The target was SinR, a helix-turn-helix transcriptional regulator from Bacteroidota. Its site combined nonpolar side chains, largely isoleucines and aromatics, with a loop offering backbone hydrogen bonds and several charged residues.

Target sequence: MLNFAFMDIKIKFGQKVKELRLEKGLSQEAFAHLAELDRTYISSIEKGDRNVSITVIEKIATALDIEITKLFEWKKE

Starting 76-residue minibinder: SVEELGPGEREEYERVRERLARRAIAIAVHRATRAIHARRRRNGESPDPQEDPGALDLLVRSAEAPRDAVDRALAQ

Folding the sequences together gives this model.
Amino acid sequence: MLNFAFMDIKIKFGQKVKELRLEKGLSQEAFAHLAELDRTYISSIEKGDRNVSITVIEKIATALDIEITKLFEWKKE
Amino acid sequence: SVEELGPGEREEYERVRERLARRAIAIAVHRATRAIHARRRRNGESPDPQEDPGALDLLVRSAEAPRDAVDRALAQ
Repeated sequence: MLNFAFMDIKIKFGQKVKELRLEKGLSQEAFAHLAELDRTYISSIEKGDRNVSITVIEKIATALDIEITKLFEWKKE
Repeated sequence: SVEELGPGEREEYERVRERLARRAIAIAVHRATRAIHARRRRNGESPDPQEDPGALDLLVRSAEAPRDAVDRALAQ
């Protein structure tokens, strides 16, 4: 079984964003609207394809109504 | 173990452990955020960047190190 500690950081971040979006019951389109980002950009982020800036990270946290630190609270398995 | 905890005591121990880890992570992440913003100010970076290859890496590393330290300290 692969150890999550070896996963690409973009993939880890994207998976966390998707997890939190789904917990809020938001579609990608609704979430993109709240974050003021394109829906396709949100999809790319969730797939782990983007090295997002701090500005984008802050937009994501605001759209999810969370502290930025929650985006980095991963469980080690 | 000689100091085995009951169910309520174990639950409280885990809550304290998680709270300490969250606090340490929050401090580290906020420091990293301020450092990124300060770097952008010094460098005159674009007011609307969407990509920064170093920002996510720094934030992830900043969040992982204090969690590991708390886990090691509590394992003692």

The binder met this site with two helices and their connecting loop. Its first helix lay against target Ile54, Thr69 and Phe72, its loop followed target Asn51 to Ser53, and its second helix covered target Ile9, Phe13, Phe72 and Trp74. All structures and binding effects here were computed, and only experiments could confirm them. Each trial made substitutions in the best binder so far, called the current lead.

## Trial 1: His37→Tyr

After His37→Tyr, the modelled interface was about as stable as before. In the first helix, both side chains touched target Ile54 and hydrogen-bonded to target Glu58. Tyrosine also leaned on that glutamate, without evident benefit, so the starting design stayed.

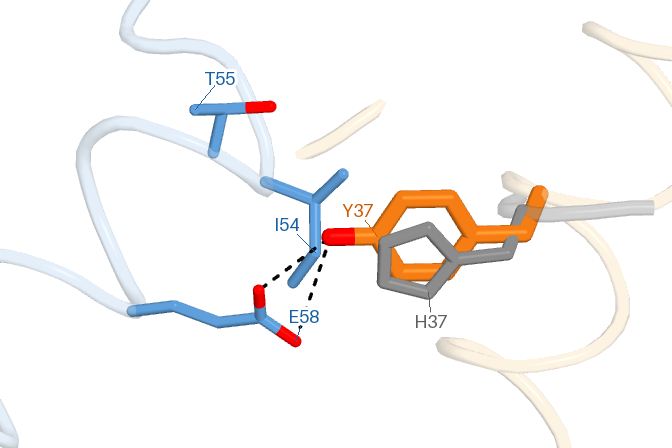
His37→Tyr, with the old side chain gray, the new one orange, and target Ile54, Thr55 and Glu58 blue. Here and below, any dashes link polar atoms that lie close in one sampled model; only those that persist from model to model count as bonds in the text.

## Trial 2: Val60→Met

Given Val60→Met, the binder was predicted to bind better. Valine, in the second helix, had touched target Ile9, Phe72 and Trp74. Methionine kept these contacts and reached target Lys12, suggesting that a longer, flexible nonpolar chain filled the patch more fully. This became the current lead.

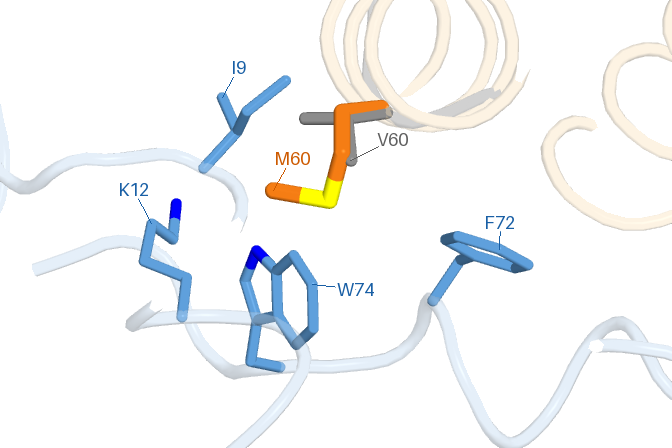
Val60→Met beside target Ile9, Lys12, Phe72 and Trp74.

## Trial 3: Pro47→Glu and Pro49→Arg

With Pro47→Glu and Pro49→Arg, predicted affinity rose. In the binder's loop, Pro47 had only grazed target Thr55, whereas Glu47 hydrogen-bonded to it through its backbone. Position 49 kept its backbone bond to target Ser53. Replacing proline frees an amide and loosens the chain, which may have helped the loop settle. Neither substitution was tested alone, and both were carried forward.

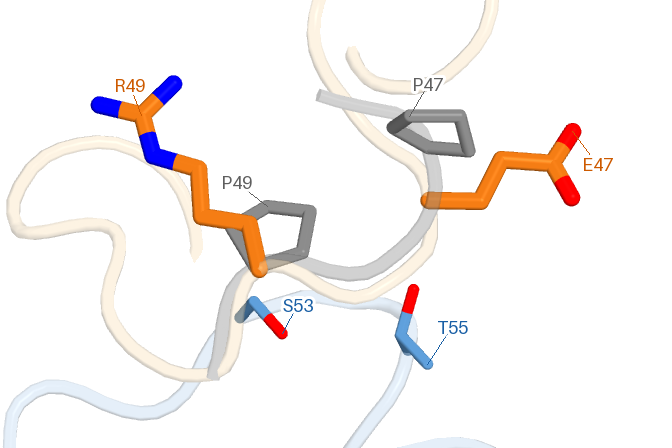
Pro47→Glu and Pro49→Arg with target Ser53 and Thr55.

## Trial 4: Glu51→Ala and Ala63→Ile

The variant with Glu51→Ala and Ala63→Ile was compared with the current lead, and its predicted binding was far worse. In the loop, alanine gave up glutamate's hydrogen bonds to target Tyr41 and Asn51 and its contact with target Arg50. In the second helix, isoleucine pressed on target Phe72, which alanine had only brushed, and binder Val29 lost that ring. Either substitution could have been responsible, and neither was kept.

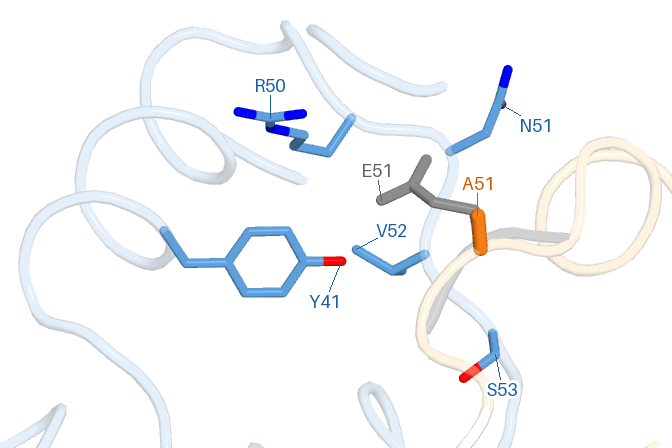
Glu51→Ala near target Tyr41, Arg50, Asn51, Val52 and Ser53.

## Trial 5: Ile25→Leu and Asp52→Ile

After Ile25→Leu and Asp52→Ile, the interface was predicted to be far less stable, and the binder could not be placed reliably. Its Ile25, in the first helix, had scarcely met the target, while its loop residue Asp52 had paired backbones with target Asn51 and touched target Ser53. A branched nonpolar residue may have disturbed that loop, though the cause remained uncertain. Both were dropped.

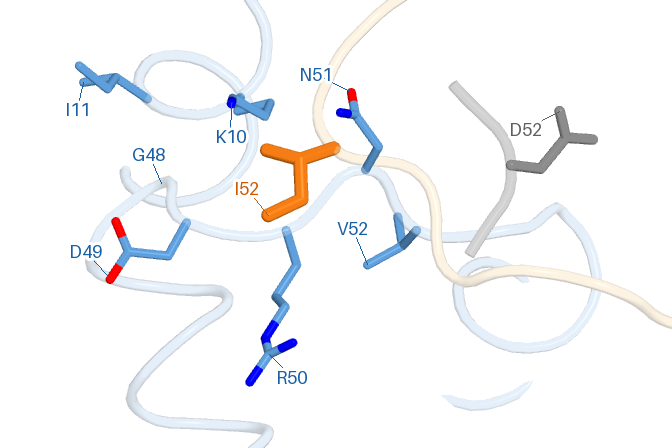
Asp52→Ile laid onto the earlier design's pose, with target Lys10, Ile11, Gly48, Asp49, Arg50, Asn51 and Val52.

## Trial 6: Ala63→Leu

Given Ala63→Leu alone, the binder was expected to bind far worse. Leucine rested on target Phe72, but binder Met60 lost target Phe72 and Lys12, and binder Glu64 lost its salt bridge to that lysine. The added bulk apparently displaced useful neighbours, so alanine stayed.

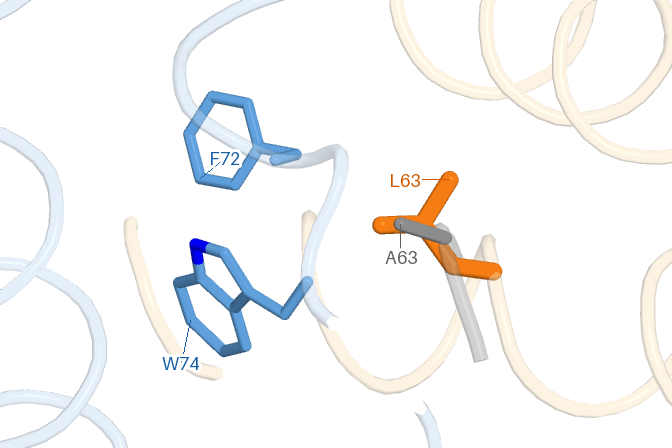
Ala63→Leu beside target Phe72 and Trp74.

## Trial 7: Arg40→Leu and Leu56→Pro

With Arg40→Leu and Leu56→Pro, predicted affinity fell sharply, and no dependable bound arrangement emerged. Binder Arg40 had touched target Ile54 and hydrogen-bonded to target Thr55, while binder Leu56 had nestled against target Lys10, Phe13 and Phe72. Proline plausibly removed that packing and distorted the second helix, although its effect was not isolated. The current lead stood.

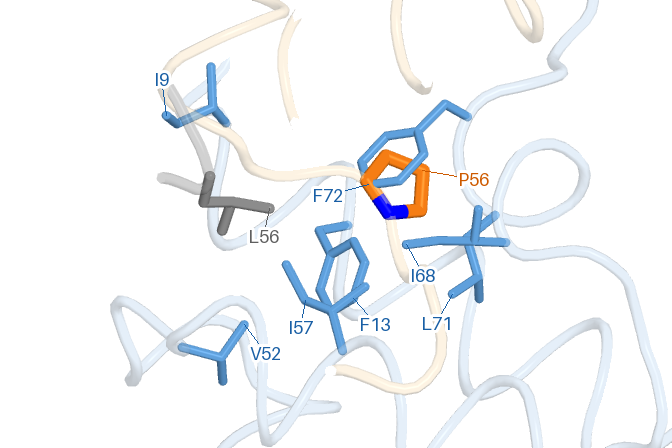
Leu56→Pro laid onto the earlier design's pose, with target Ile9, Phe13, Val52, Ile57, Ile68, Leu71 and Phe72.

## Trial 8: Glu47→Thr

Set against the current lead, the Glu47→Thr variant was about equivalent in computed binding. The hydrogen bond to target Thr55 survived, as suits a contact made by the binder's backbone. Glutamate was retained.

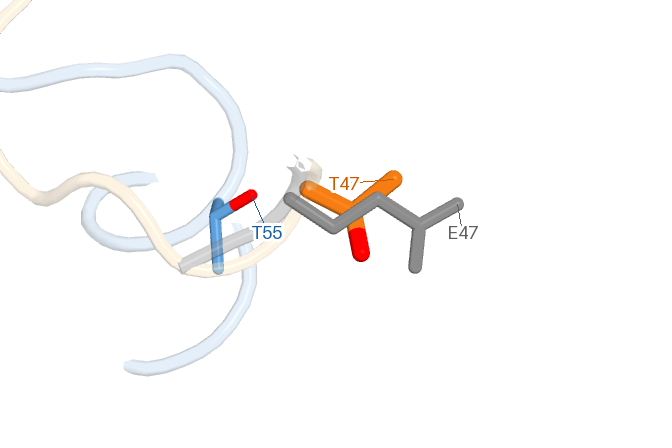
Glu47→Thr next to target Thr55.

## Trial 9: Glu47→Phe and Glu51→Gln

After Glu47→Phe and Glu51→Gln, the modelled interface was less stable. Phenylalanine preserved the backbone bond to target Thr55. Glutamine still bonded to the backbone of target Asn51 but lost target Tyr41 and Arg50. A neutral amide generally accepts a tyrosine's hydrogen bond more weakly than a carboxylate does, making position 51 the likelier cause. Neither substitution was adopted.

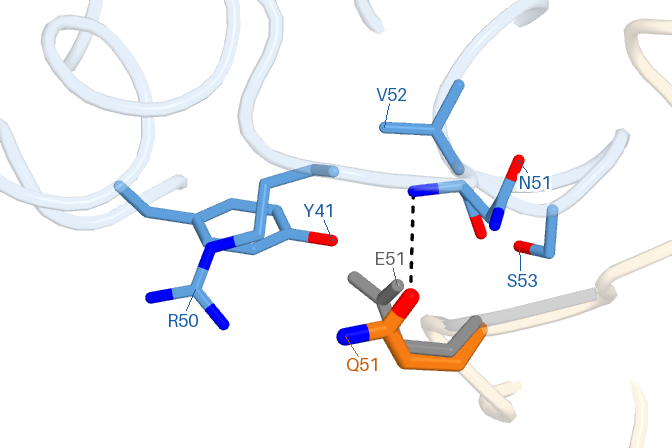
Glu51→Gln with target Tyr41, Arg50, Asn51, Val52 and Ser53.

## Trial 10: Asp57→His

Given Asp57→His, the binder was expected to bind much as before. Both residues lay against target Ile9 from the second helix, so this contact seemed not to need a negative charge. Aspartate remained.

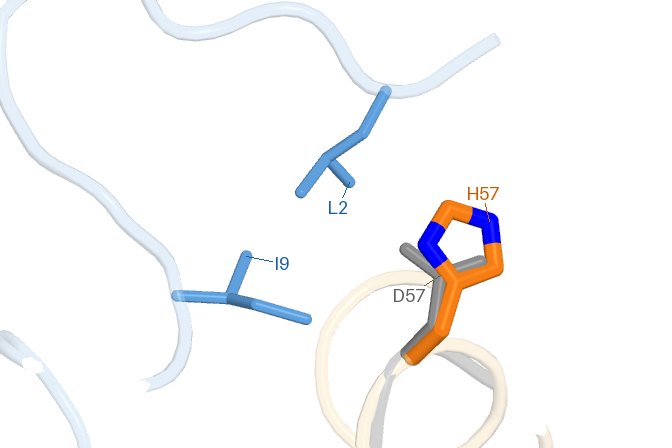
Asp57→His near target Leu2 and Ile9.

## Trial 11: Arg40→Met

With Arg40→Met, predicted affinity went up. This first-helix position lost its hydrogen bond to target Thr55 but stayed against target Ile54. An uncharged, nonpolar chain probably suited that isoleucine well enough to outweigh the loss. Methionine entered the current lead.

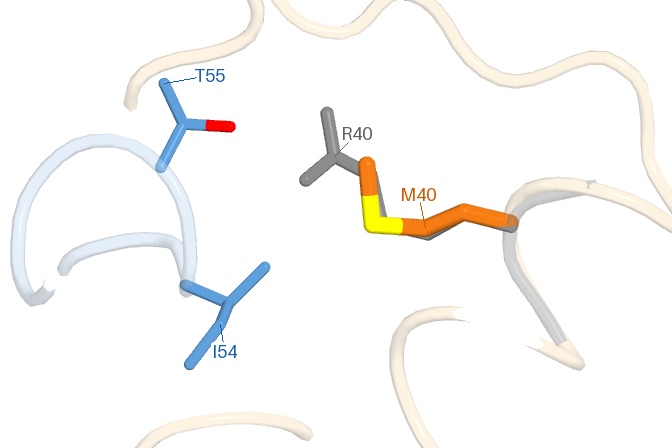
Arg40→Met beside target Ile54 and Thr55.

## Trial 12: Glu3→Ser and His37→Lys

The variant with Glu3→Ser and His37→Lys roughly matched the current lead in predicted binding. Position 3, near the binder's amino terminus, had no lasting target contact either way. Lysine formed a salt bridge with target Glu58 in place of histidine's hydrogen bond, but gave up target Ile54, possibly an even trade. The pair was set aside.

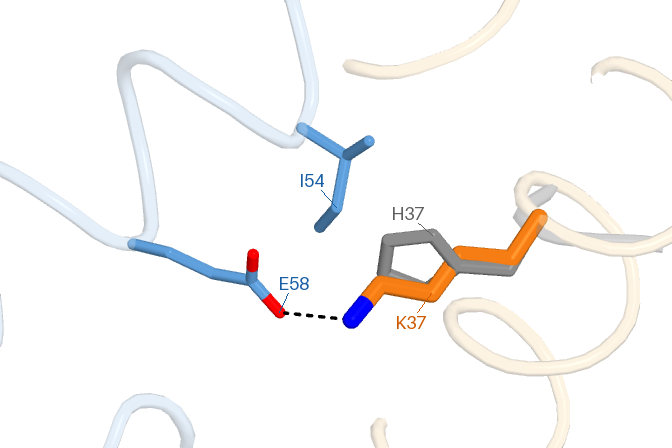
His37→Lys with target Ile54 and Glu58.

## Trial 13: Val16→Ile

After Val16→Ile, the computed interface was about as stable as before. Neither side chain steadily reached the target from this part of the first helix, and valine stayed.

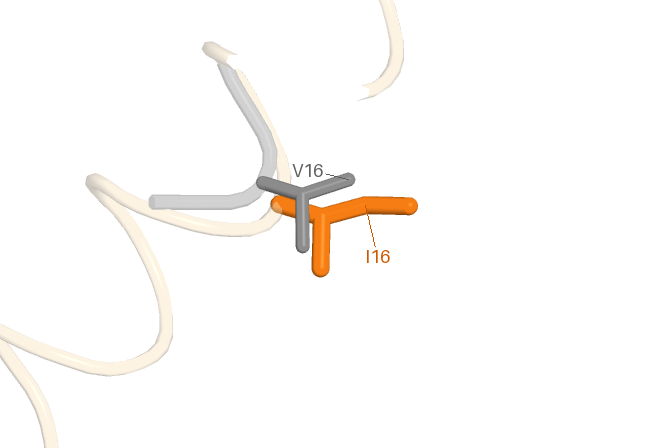
Val16→Ile, with no target residue close enough to draw.

## Trial 14: His37→Lys and Pro66→Ala

Given His37→Lys and Pro66→Ala, the binder was predicted to bind better. Lysine again bridged to target Glu58, and binder Ile25 now settled against target Phe72 and Glu73. Position 66 made no steady contact, but alanine may have relieved strain in the second helix. The lysine had brought no gain in trial 12, which pointed toward Pro66→Ala or the combination, without proving either. Both joined the current lead.

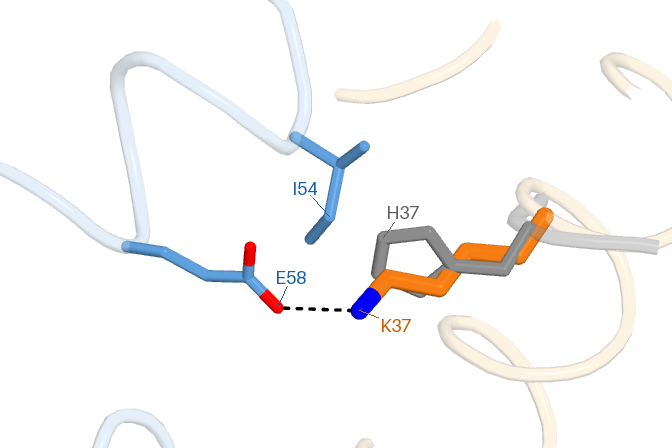
His37→Lys beside target Ile54 and Glu58.

## Trial 15: Leu56→Val and Ala63→Leu

With Leu56→Val and Ala63→Leu, predicted affinity dropped steeply. The shorter valine kept target Phe13 and gained target Ile9, but lost target Lys10, Val52 and Phe72. Binder Leu63 again met Phe72, while binder Ile25 and Val29 lost it. Ala63→Leu had already been costly alone, so valine's share was unclear. Both were discarded.

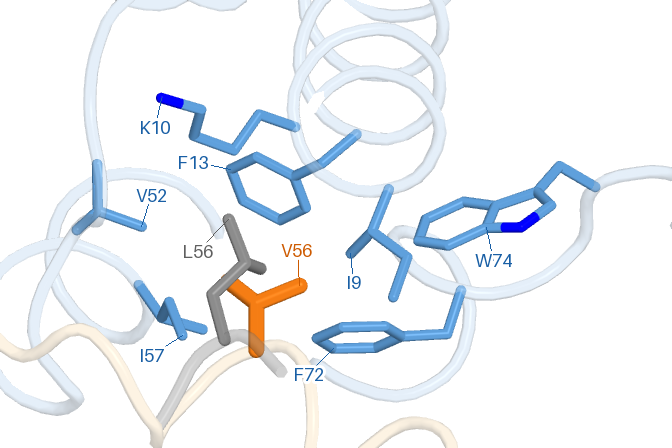
Leu56→Val among target Ile9, Lys10, Phe13, Val52, Ile57, Phe72 and Trp74.

## Trial 16: Thr33→Ile

Compared with the current lead, the Thr33→Ile variant had about the same predicted binding. From the first helix, isoleucine kept threonine's contact with target Ile54 and added target Ile68. The contacts did not explain why this brought no gain, and threonine remained.

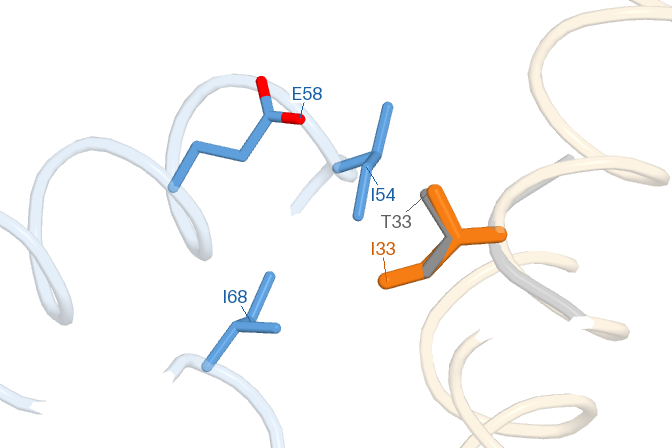
Thr33→Ile near target Ile54, Glu58 and Ile68.

## Trial 17: Asp57→Pro

After Asp57→Pro, the modelled interface was similarly stable. Proline kept the contact with target Ile9, and binder Ala55 gained one with target Ser53. Lying near the start of the second helix may have made proline tolerable. The current lead was unchanged.

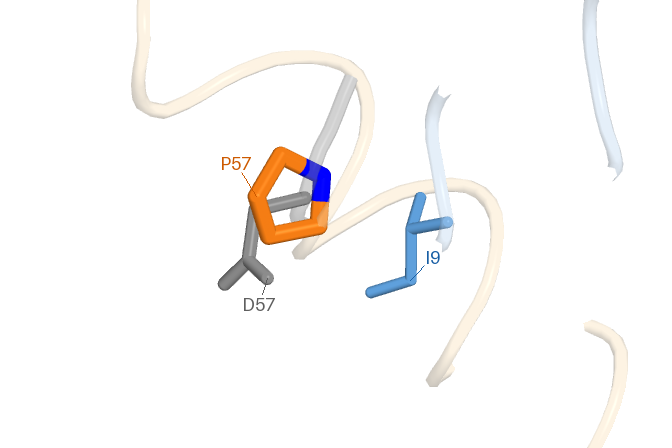
Asp57→Pro next to target Ile9.

## Trial 18: Glu51→Leu

Given Glu51→Leu, the binder was expected to bind far worse. Leucine could not hydrogen-bond to target Tyr41. Instead, its backbone bonded to target Asn51 and Val52, and it lay against target Ser53 and Ile54. Binder Glu47 also engaged that isoleucine, while binder Thr33 and Met40 lost it. The loop had apparently rearranged at the first helix's expense, and glutamate was kept.

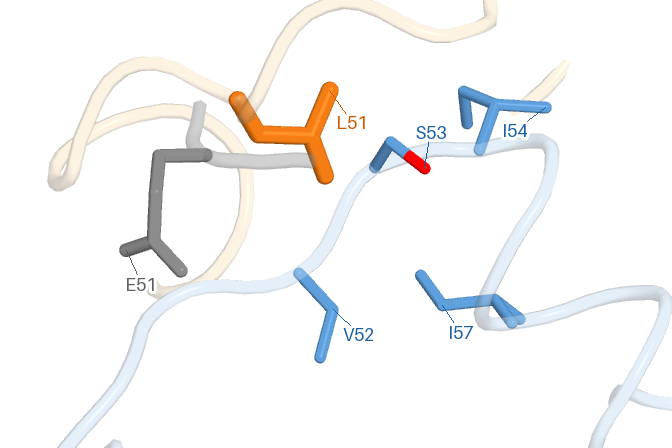
Glu51→Leu, with the old binder laid onto the new pose, beside target Val52, Ser53, Ile54 and Ile57.

## The final design and the target's preferences

The best design came from trial 14 and carried His37→Lys, Arg40→Met, Pro47→Glu, Pro49→Arg, Val60→Met and Pro66→Ala. It was predicted to bind far better than the start, with a confidently modelled interface.

Final sequence: SVEELGPGEREEYERVRERLARRAIAIAVHRATRAIKARMRRNGESEDRQEDPGALDLLMRSAEAARDAVDRALAQ

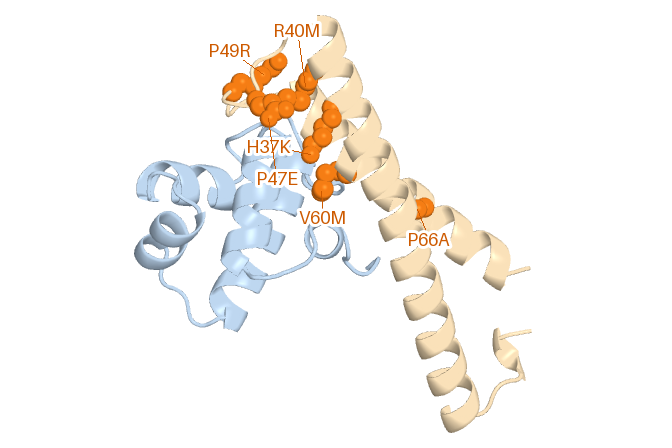
The final complex, with the target pale blue, the binder pale orange, and side chains that differ from the start as orange spheres.

The predictions favored nonpolar cover for target Phe72 and its neighbours, supplied by binder Ile25, Val29, Leu56, Leu59 and the long side chain of Met60. Target Ile54 was covered by binder Thr33, Ile36 and Met40, with methionine preferred to arginine. Salt bridges joined binder Lys37, Glu64 and Asp68 to target Glu58, Lys12 and Lys76, respectively. In the binder's loop, the predictions favored glutamate at 51 for target Tyr41, alongside backbone hydrogen bonds from positions 47, 49, 50 and 52. Designs that shed prolines at 47, 49 and 66 fared better, although always through paired substitutions.

The predictions disfavored bulk at binder position 63, where alanine seemed to leave room for neighbouring contacts, and loss of the carboxylate at 51. Less certainly, they argued against isoleucine at 52 and proline or valine at 56. Binder positions 33, 37 and 57 tolerated the alternatives tried, and an added contact did not by itself ensure better predicted binding.